The binder covered an exposed β-strand of a PaaI family thioesterase from Algihabitans, together with the neighbouring helix and the loop leading into it. All structures and binding changes described here were computed, not measured, and reflect how a structure prediction model rated each mutant's interface.

Target sequence: MTASDHDLHHRKLERMYAAAPFNGYYSGKMSISEGAARLEIPIQETFMHAAQAVHGTHYFKVLDDSCFFAAQSAVADVFLLTASFTLYFTRPIVGTHMVGDAKLVSQTRTQLIAEGVVLDENGKICGRGSGLFARSKHALETLPGYS

Starting minibinder, 89 residues: SVELTLRIPNKDVKALEEEAERAREKAEEVRKLGIKVSVSARILRDEKGEPYLEIIIRLEAESISEGVKYAFSIADSVKAEPEAKLTVS

The predicted pose of the binder on its target:
Amino acid sequence: MTASDHDLHHRKLERMYAAAPFNGYYSGKMSISEGAARLEIPIQETFMHAAQAVHGTHYFKVLDDSCFFAAQSAVADVFLLTASFTLYFTRPIVGTHMVGDAKLVSQTRTQLIAEGVVLDENGKICGRGSGLFARSKHALETLPGYS
Amino acid sequence: SVELTLRIPNKDVKALEEEAERAREKAEEVRKLGIKVSVSARILRDEKGEPYLEIIIRLEAESISEGVKYAFSIADSVKAEPEAKLTVS
Repeated sequence: MTASDHDLHHRKLERMYAAAPFNGYYSGKMSISEGAARLEIPIQETFMHAAQAVHGTHYFKVLDDSCFFAAQSAVADVFLLTASFTLYFTRPIVGTHMVGDAKLVSQTRTQLIAEGVVLDENGKICGRGSGLFARSKHALETLPGYS
Repeated sequence: SVELTLRIPNKDVKALEEEAERAREKAEEVRKLGIKVSVSARILRDEKGEPYLEIIIRLEAESISEGVKYAFSIADSVKAEPEAKLTVS
């Protein structure tokens, strides 16, 4: 792929993410570059658990999505699937928004590994993890929103 | 599959026993929804002899996101702020 083709691929991935109805609930902004992705989501009151901090489900969403797209940025032919993911919760999150910040760290013919952190509004690391991603049978060009 | 591991330090062993029972009760509620769930809840001691509760939640769900959601619904039964590790495959 040329440098222009890489940029087009990343812009298509950003649009695909924004178009998916499930992601609209989060009102997230996904930013993708080669081997890297950043997802910022505003914190909604419905994210809070009984102890008044962001529920762990939302850490997983923001980090799995950012790691996935960091990996997907390097794969332009087929959609990837999360094969496994490990996430450590290290601090509670409160405030206005949270960020998943991820990078691709390993790529073989069949598998990709991306790692990242979950940040609060002040840039404090509140979680970290890594995911293993595998190639699916679904061509990206056939997916709605990859345009 | 989803595995969530929690560690809850507390000097009050009776409080840890109550947390363990709440986790088991919540897991049974999830199991009644037809979800395959196992919960291991053990009171252990660290290197300094201080007690902590280890909860390991393992479950299988139709999707990863549903599995994570159910795992954390069981973890919500815990009143303390635990150290946690999530593994999904």

In the starting model, the binder's fourth strand paired with the target strand through backbone hydrogen bonds from A84, L86 and V88 to target F89, L87 and F85, respectively. The binder's second helix lay alongside, with I64 and V68 against target F60, and F72 and D76 against target H55. This design was the first lead, and each mutant was made from the current lead and compared with it. Residues belong to the binder unless marked as the target's.

The first mutant, E81D, had a neutral predicted effect. E81 sat in the loop before the fourth strand and only grazed target P92, as did the shorter aspartate. Keeping the charge at such a peripheral site probably changed little, and the mutation was not kept.

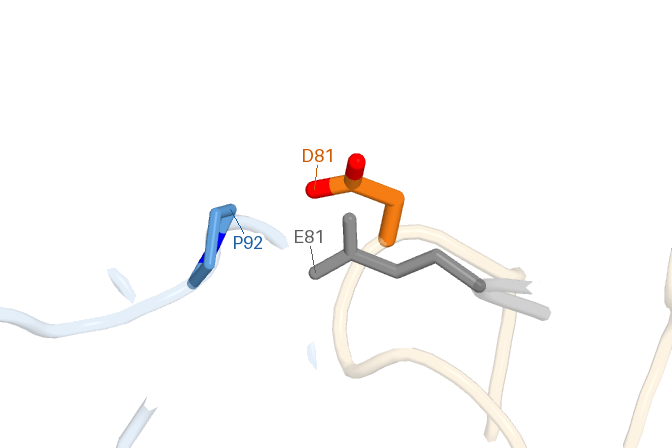
E81D beside target P92, with the old side chain in gray, the new one in orange and the target in blue. Each close-up shows one of several predicted models, with close polar atoms joined by dashes; the discussion ignores those that don't recur across predictions.

For F72L/D76F, the predicted effect was strongly negative. In the second helix, F72 had rested against target H55, G56 and F89, while D76 had hydrogen-bonded to target H55. The mutant could not be placed reliably on the target. Shrinking the aromatic side chain may have left a gap, and phenylalanine could not replace the aspartate's hydrogen bond, but the two costs could not be separated.

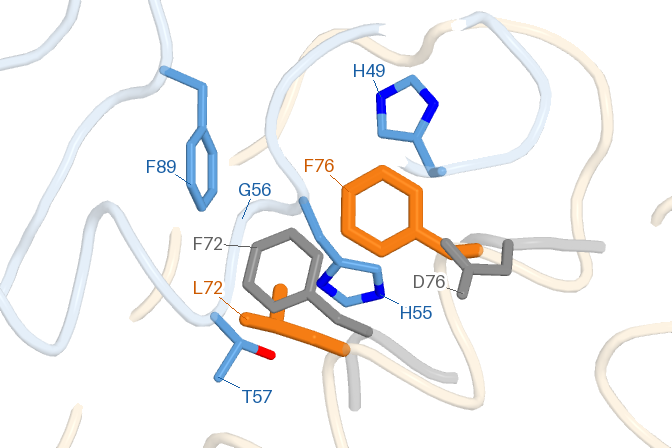
F72L/D76F with target H49, H55, G56, T57 and F89.

V68N/D76N, in the same helix, also had a strongly negative predicted effect. V68 had lain against target T57 and F60, and the mutant gave no dependable binding arrangement. A polar amide would plausibly be a poor neighbour for the ring of target F60, although the loss of charge next to target H55 could have contributed as well.

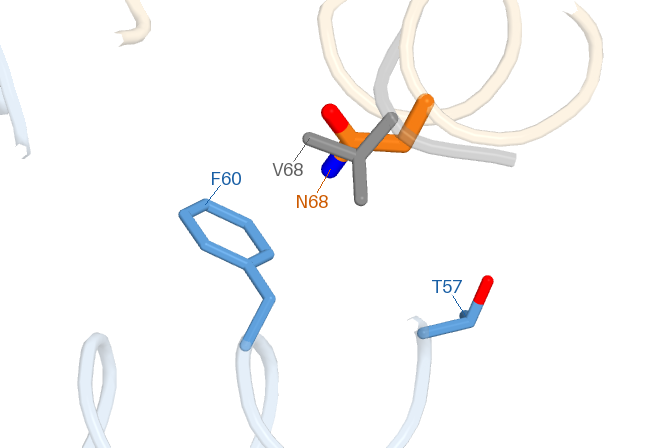
V68N with target T57 and F60.

The predicted effect of V88W was negative by a wide margin. V88, near the end of the fourth strand, had fitted against target F60 and F85 while its backbone paired with the latter. With tryptophan, the model no longer settled on a credible complex. The large indole probably could not fit beside these rings while the strands stayed paired.

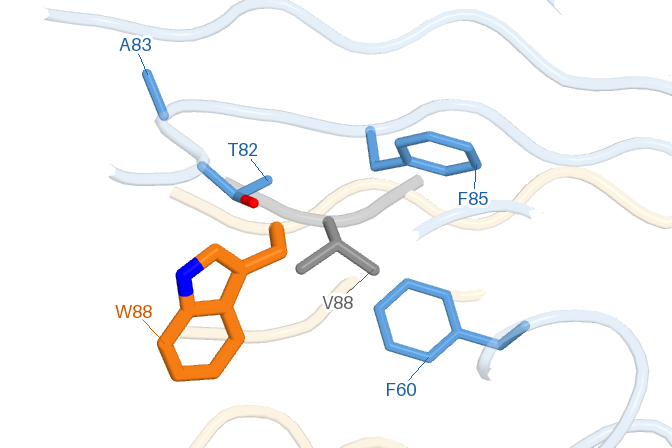
V88W among target F60, T82, A83 and F85.

P82R/E83P, at the start of the fourth strand, had a strongly positive predicted effect. Neither original residue had made a consistent contact. R82 now lay against target F89, R91 and P92 and hydrogen-bonded to the backbone of target T90, while P83 met target F89. Elsewhere, F72 and A84 gave up their packing against target F89, and K85 its contact with target T86. Proline offers a nonpolar ring and restricts the backbone, so moving it along by one position may have suited this end of the strand, though neither mutation was tested alone. Both were carried forward in the new lead.

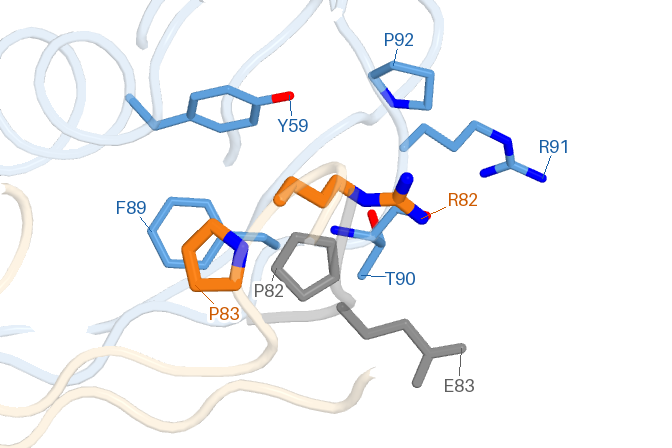
P82R/E83P near target F89, T90, R91 and P92, with the old binder laid onto the new pose.

With E81D/V88E, the predicted effect was strongly negative. In the current lead, the backbone of E81 hydrogen-bonded to target H49 and V88 still sat against target F60 and F85, whereas the mutant's placement was uncertain. Since E81D had been neutral in the starting design, V88E was the likelier cause. Burying a carboxylate beside phenylalanines strips it of water without supplying a polar partner.

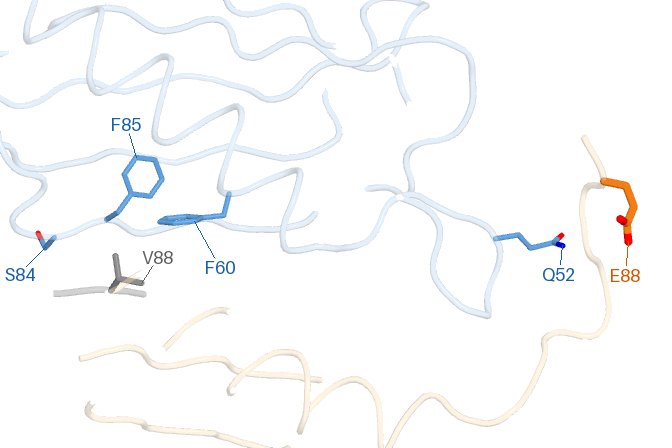
V88E near target F60, S84 and F85, with the mutant laid onto the earlier design's pose.

E81L left predicted binding essentially unchanged. Leucine preserved the backbone hydrogen bond to target H49 and added packing against target H49 and A51, while R82 lost its bond to the backbone of target T90. These changes may have cancelled, or each may have mattered little. The current lead was retained.

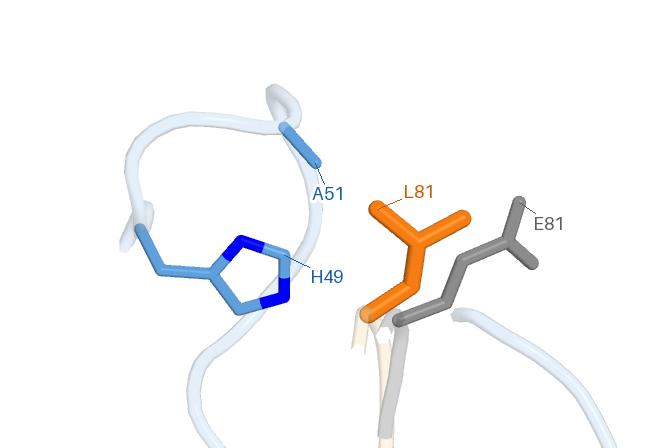
E81L with target H49 and A51.

A large negative predicted effect followed from F72L/L86H. F72 had covered target H55, G56 and T57, and L86, in the middle of the paired strand, had reached target F60 and F89. No trustworthy complex emerged for the mutant. The more polar histidine may have suited that aromatic surface poorly. F72L had now appeared in two heavily penalised mutants, which cast suspicion on it without isolating it.

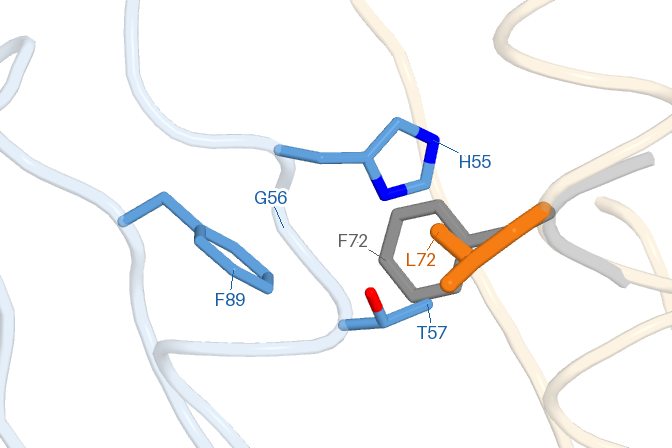
F72L near target H55, G56, T57 and F89, with the mutant laid onto the earlier design's pose.

K85A was neutral in its predicted effect. The lysine, on the fourth strand, had both touched and hydrogen-bonded to target Y88. Alanine kept the contact without the bond, and binder T87 gained a hydrogen bond to target T86. The lysine's bond therefore seemed dispensable or replaceable, but the mutation was not adopted.

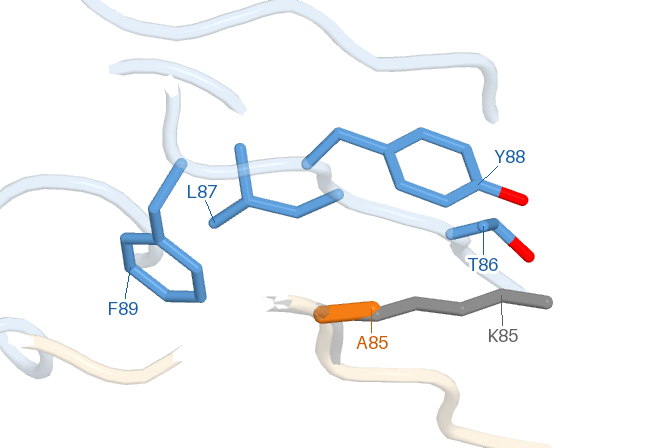
K85A opposite target T86, L87, Y88 and F89.

P83K produced a strongly negative predicted effect. Proline had rested on target F89, but lysine lay against target Y88 instead, and the binder shifted. F72 regained target F89, while I64 lost target F60 and T82, and R82 lost its bond to the backbone of target T90. A long, flexible, charged residue here apparently disturbed the seating of the binder as far away as its helix, suggesting that the compact proline helped position it.

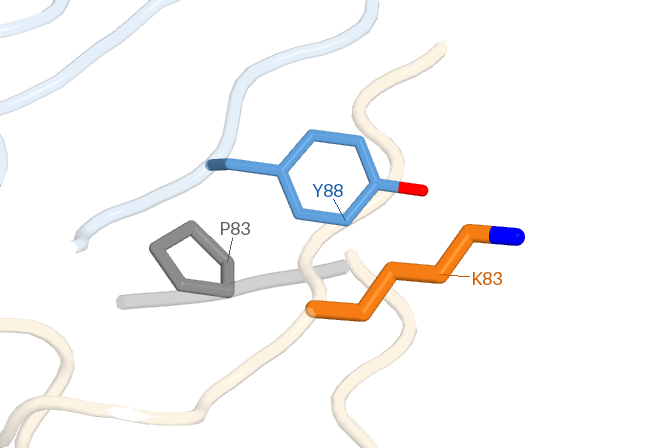
P83K beside target Y88, with the old binder laid onto the new pose.

For R82E/P83A, the predicted effect was negative. Alanine kept the contact with target F89, but glutamate only brushed target T90, R91 and P92, without the arginine's packing or hydrogen bond. The cost might have come from the charge reversal, from giving up proline's rigidity, or from both. The penalty was smaller than for P83K, consistent with a small nonpolar residue being easier to accommodate at position 83.

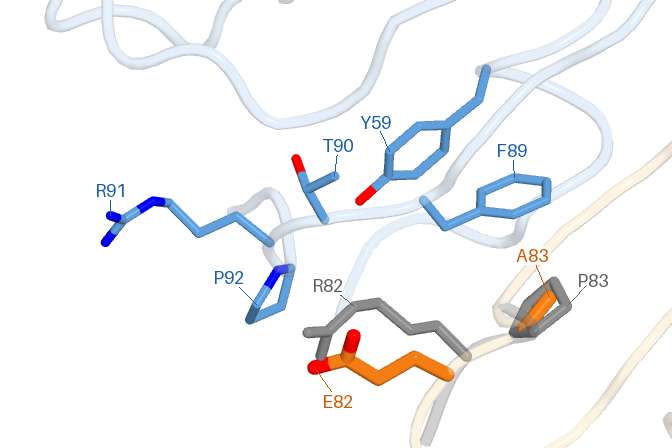
R82E/P83A with target Y59, F89, T90, R91 and P92.

The predicted effect of F72N/K85V was strongly negative. F72 had spanned target H55, G56 and T57, and K85 had bonded to target Y88, but the mutant was too uncertainly placed for its contacts to be read. Because position 85 had tolerated alanine, F72N was the more probable cause, although valine was not tested alone. Glycine leaves the target's backbone exposed, and a broad ring may cover such a spot better than a small amide.

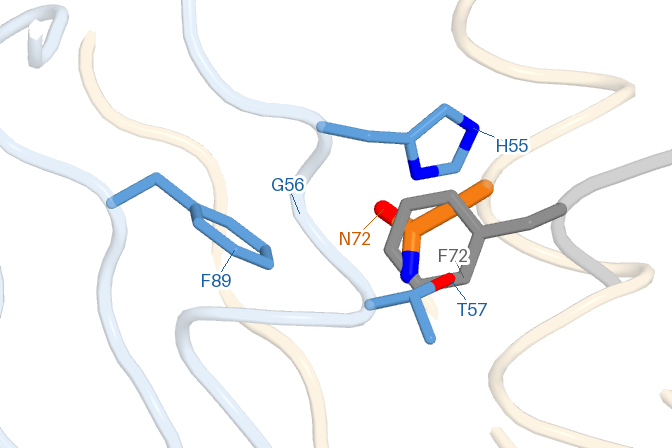
F72N with target H55, G56, T57 and F89.

V68I/A84N made no appreciable difference to predicted binding. Isoleucine met target F60 as valine had, and N84 preserved the backbone pairing with target F89. The first mutation conserved a branched hydrophobic side chain, and the second altered a residue that interacted through its main chain, which probably explained the tolerance. Neither was carried forward.

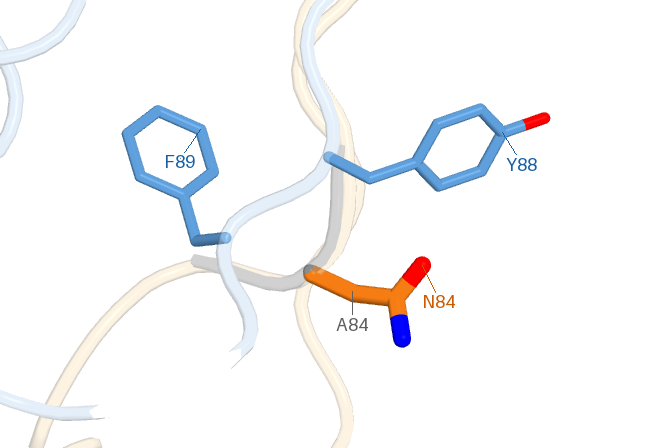
A84N next to target Y88 and F89.

R82Q likewise had a neutral predicted effect. Glutamine stayed against target F89 but lacked the arginine's contacts with target R91 and P92 and its bond to target T90. Those interactions and the positive charge thus appeared to add little, so their loss alone was unlikely to explain the R82E/P83A result. The current lead kept R82.

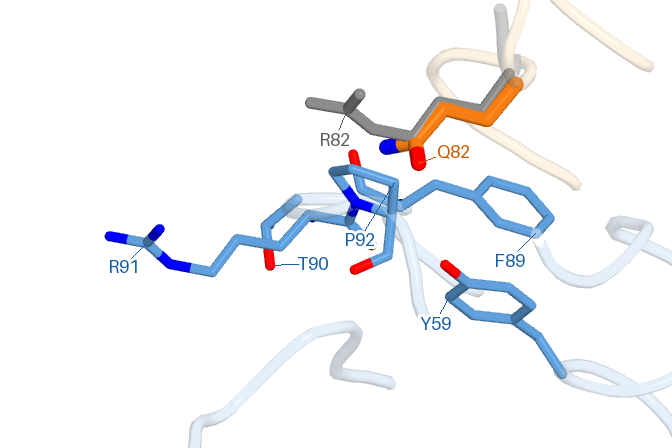
R82Q with target Y59, F89, T90, R91 and P92.

D76N/K85A had a negative predicted effect. N76 still hydrogen-bonded to target H55 but no longer packed against it. A85 behaved as before, touching target Y88 while binder T87 bonded to target T86. As K85A alone had been neutral in the same lead, the loss pointed to D76N, at least in this combination. A carboxylate may be a better partner for the histidine than an uncharged amide.

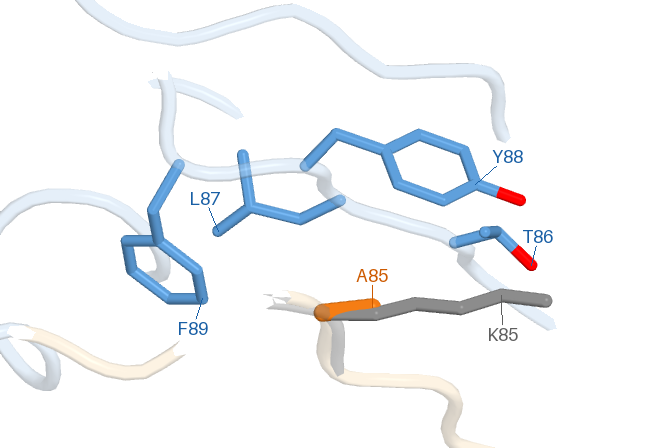
K85A alongside target T86, L87, Y88 and F89.

For E81Y, the predicted effect was positive. Tyrosine only skimmed target H49 and H55, and the backbone hydrogen bond to target H49 disappeared. R82 also lost its bond to target T90 and its packing against target R91 and P92. The contacts did not explain the gain, and removal of the charge seemed insufficient, since leucine had made no difference. The mutant became the current lead.

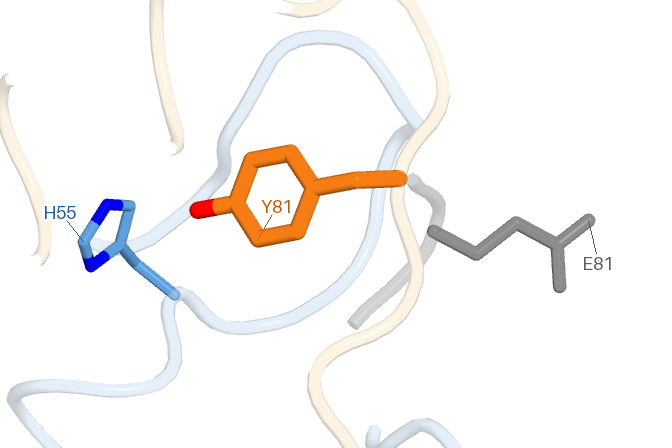
E81Y beside target H55.

S89Q, at the binder's C-terminus, was neutral in its predicted effect. Serine and glutamine both lay against target S84, so the longer polar side chain apparently found nothing further to engage. The mutation was not kept.

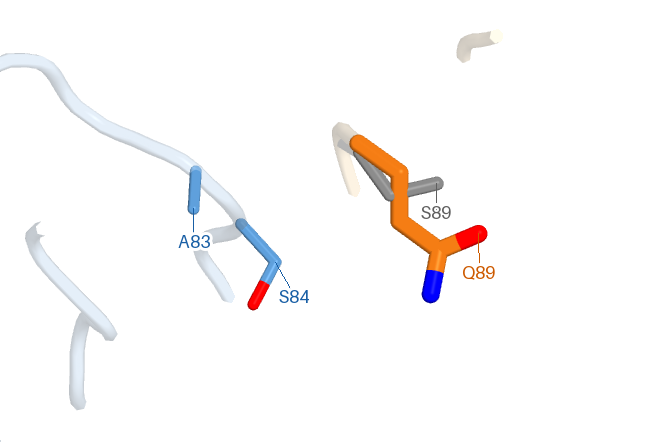
S89Q with target A83 and S84.

The best design overall was E81Y/P82R/E83P. Its interface was modelled with confidence, and the predicted effect relative to the starting design was strongly positive.

Final sequence: SVELTLRIPNKDVKALEEEAERAREKAEEVRKLGIKVSVSARILRDEKGEPYLEIIIRLEAESISEGVKYAFSIADSVKAYRPAKLTVS

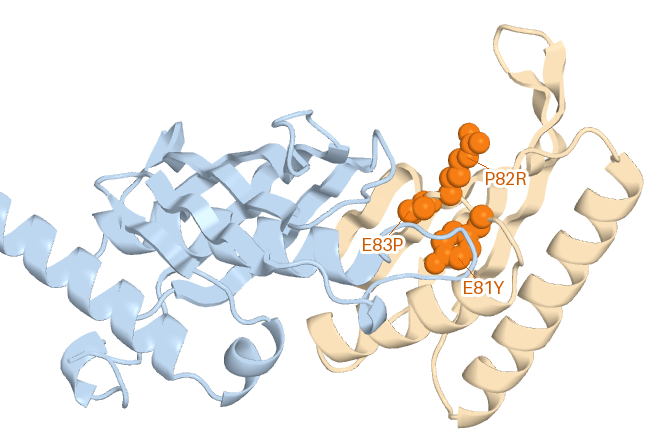
The final complex, with the target in pale blue, the binder in pale orange and the side chains of E81Y/P82R/E83P as orange spheres.

Against this target, the predictions favored a binder strand paired through the backbone of positions 84, 86 and 88 with target F89, L87 and F85. Moderately sized aliphatic side chains, I64, V68, L86 and V88, gathered around target F60, and isoleucine also served at 68. On the helix, the preferred combination was an aromatic ring at 72 over target H55, G56 and T57 and an aspartate at 76 beside target H55, although the evidence for both came from double mutants. At the start of the strand, the predictions favored proline at 83 against target F89, with arginine or glutamine at 82 and, for reasons that remained unclear, tyrosine at 81. Positions 84, 85 and 89 each accepted a different side chain without predicted loss or gain.

The predictions argued most directly against a bulky residue at 88 and lysine at 83. With less certainty, because the mutations came in pairs, they also argued against a charge at 88, polar residues at 68 or 86, a smaller side chain at 72 and removal of the carboxylate at 76.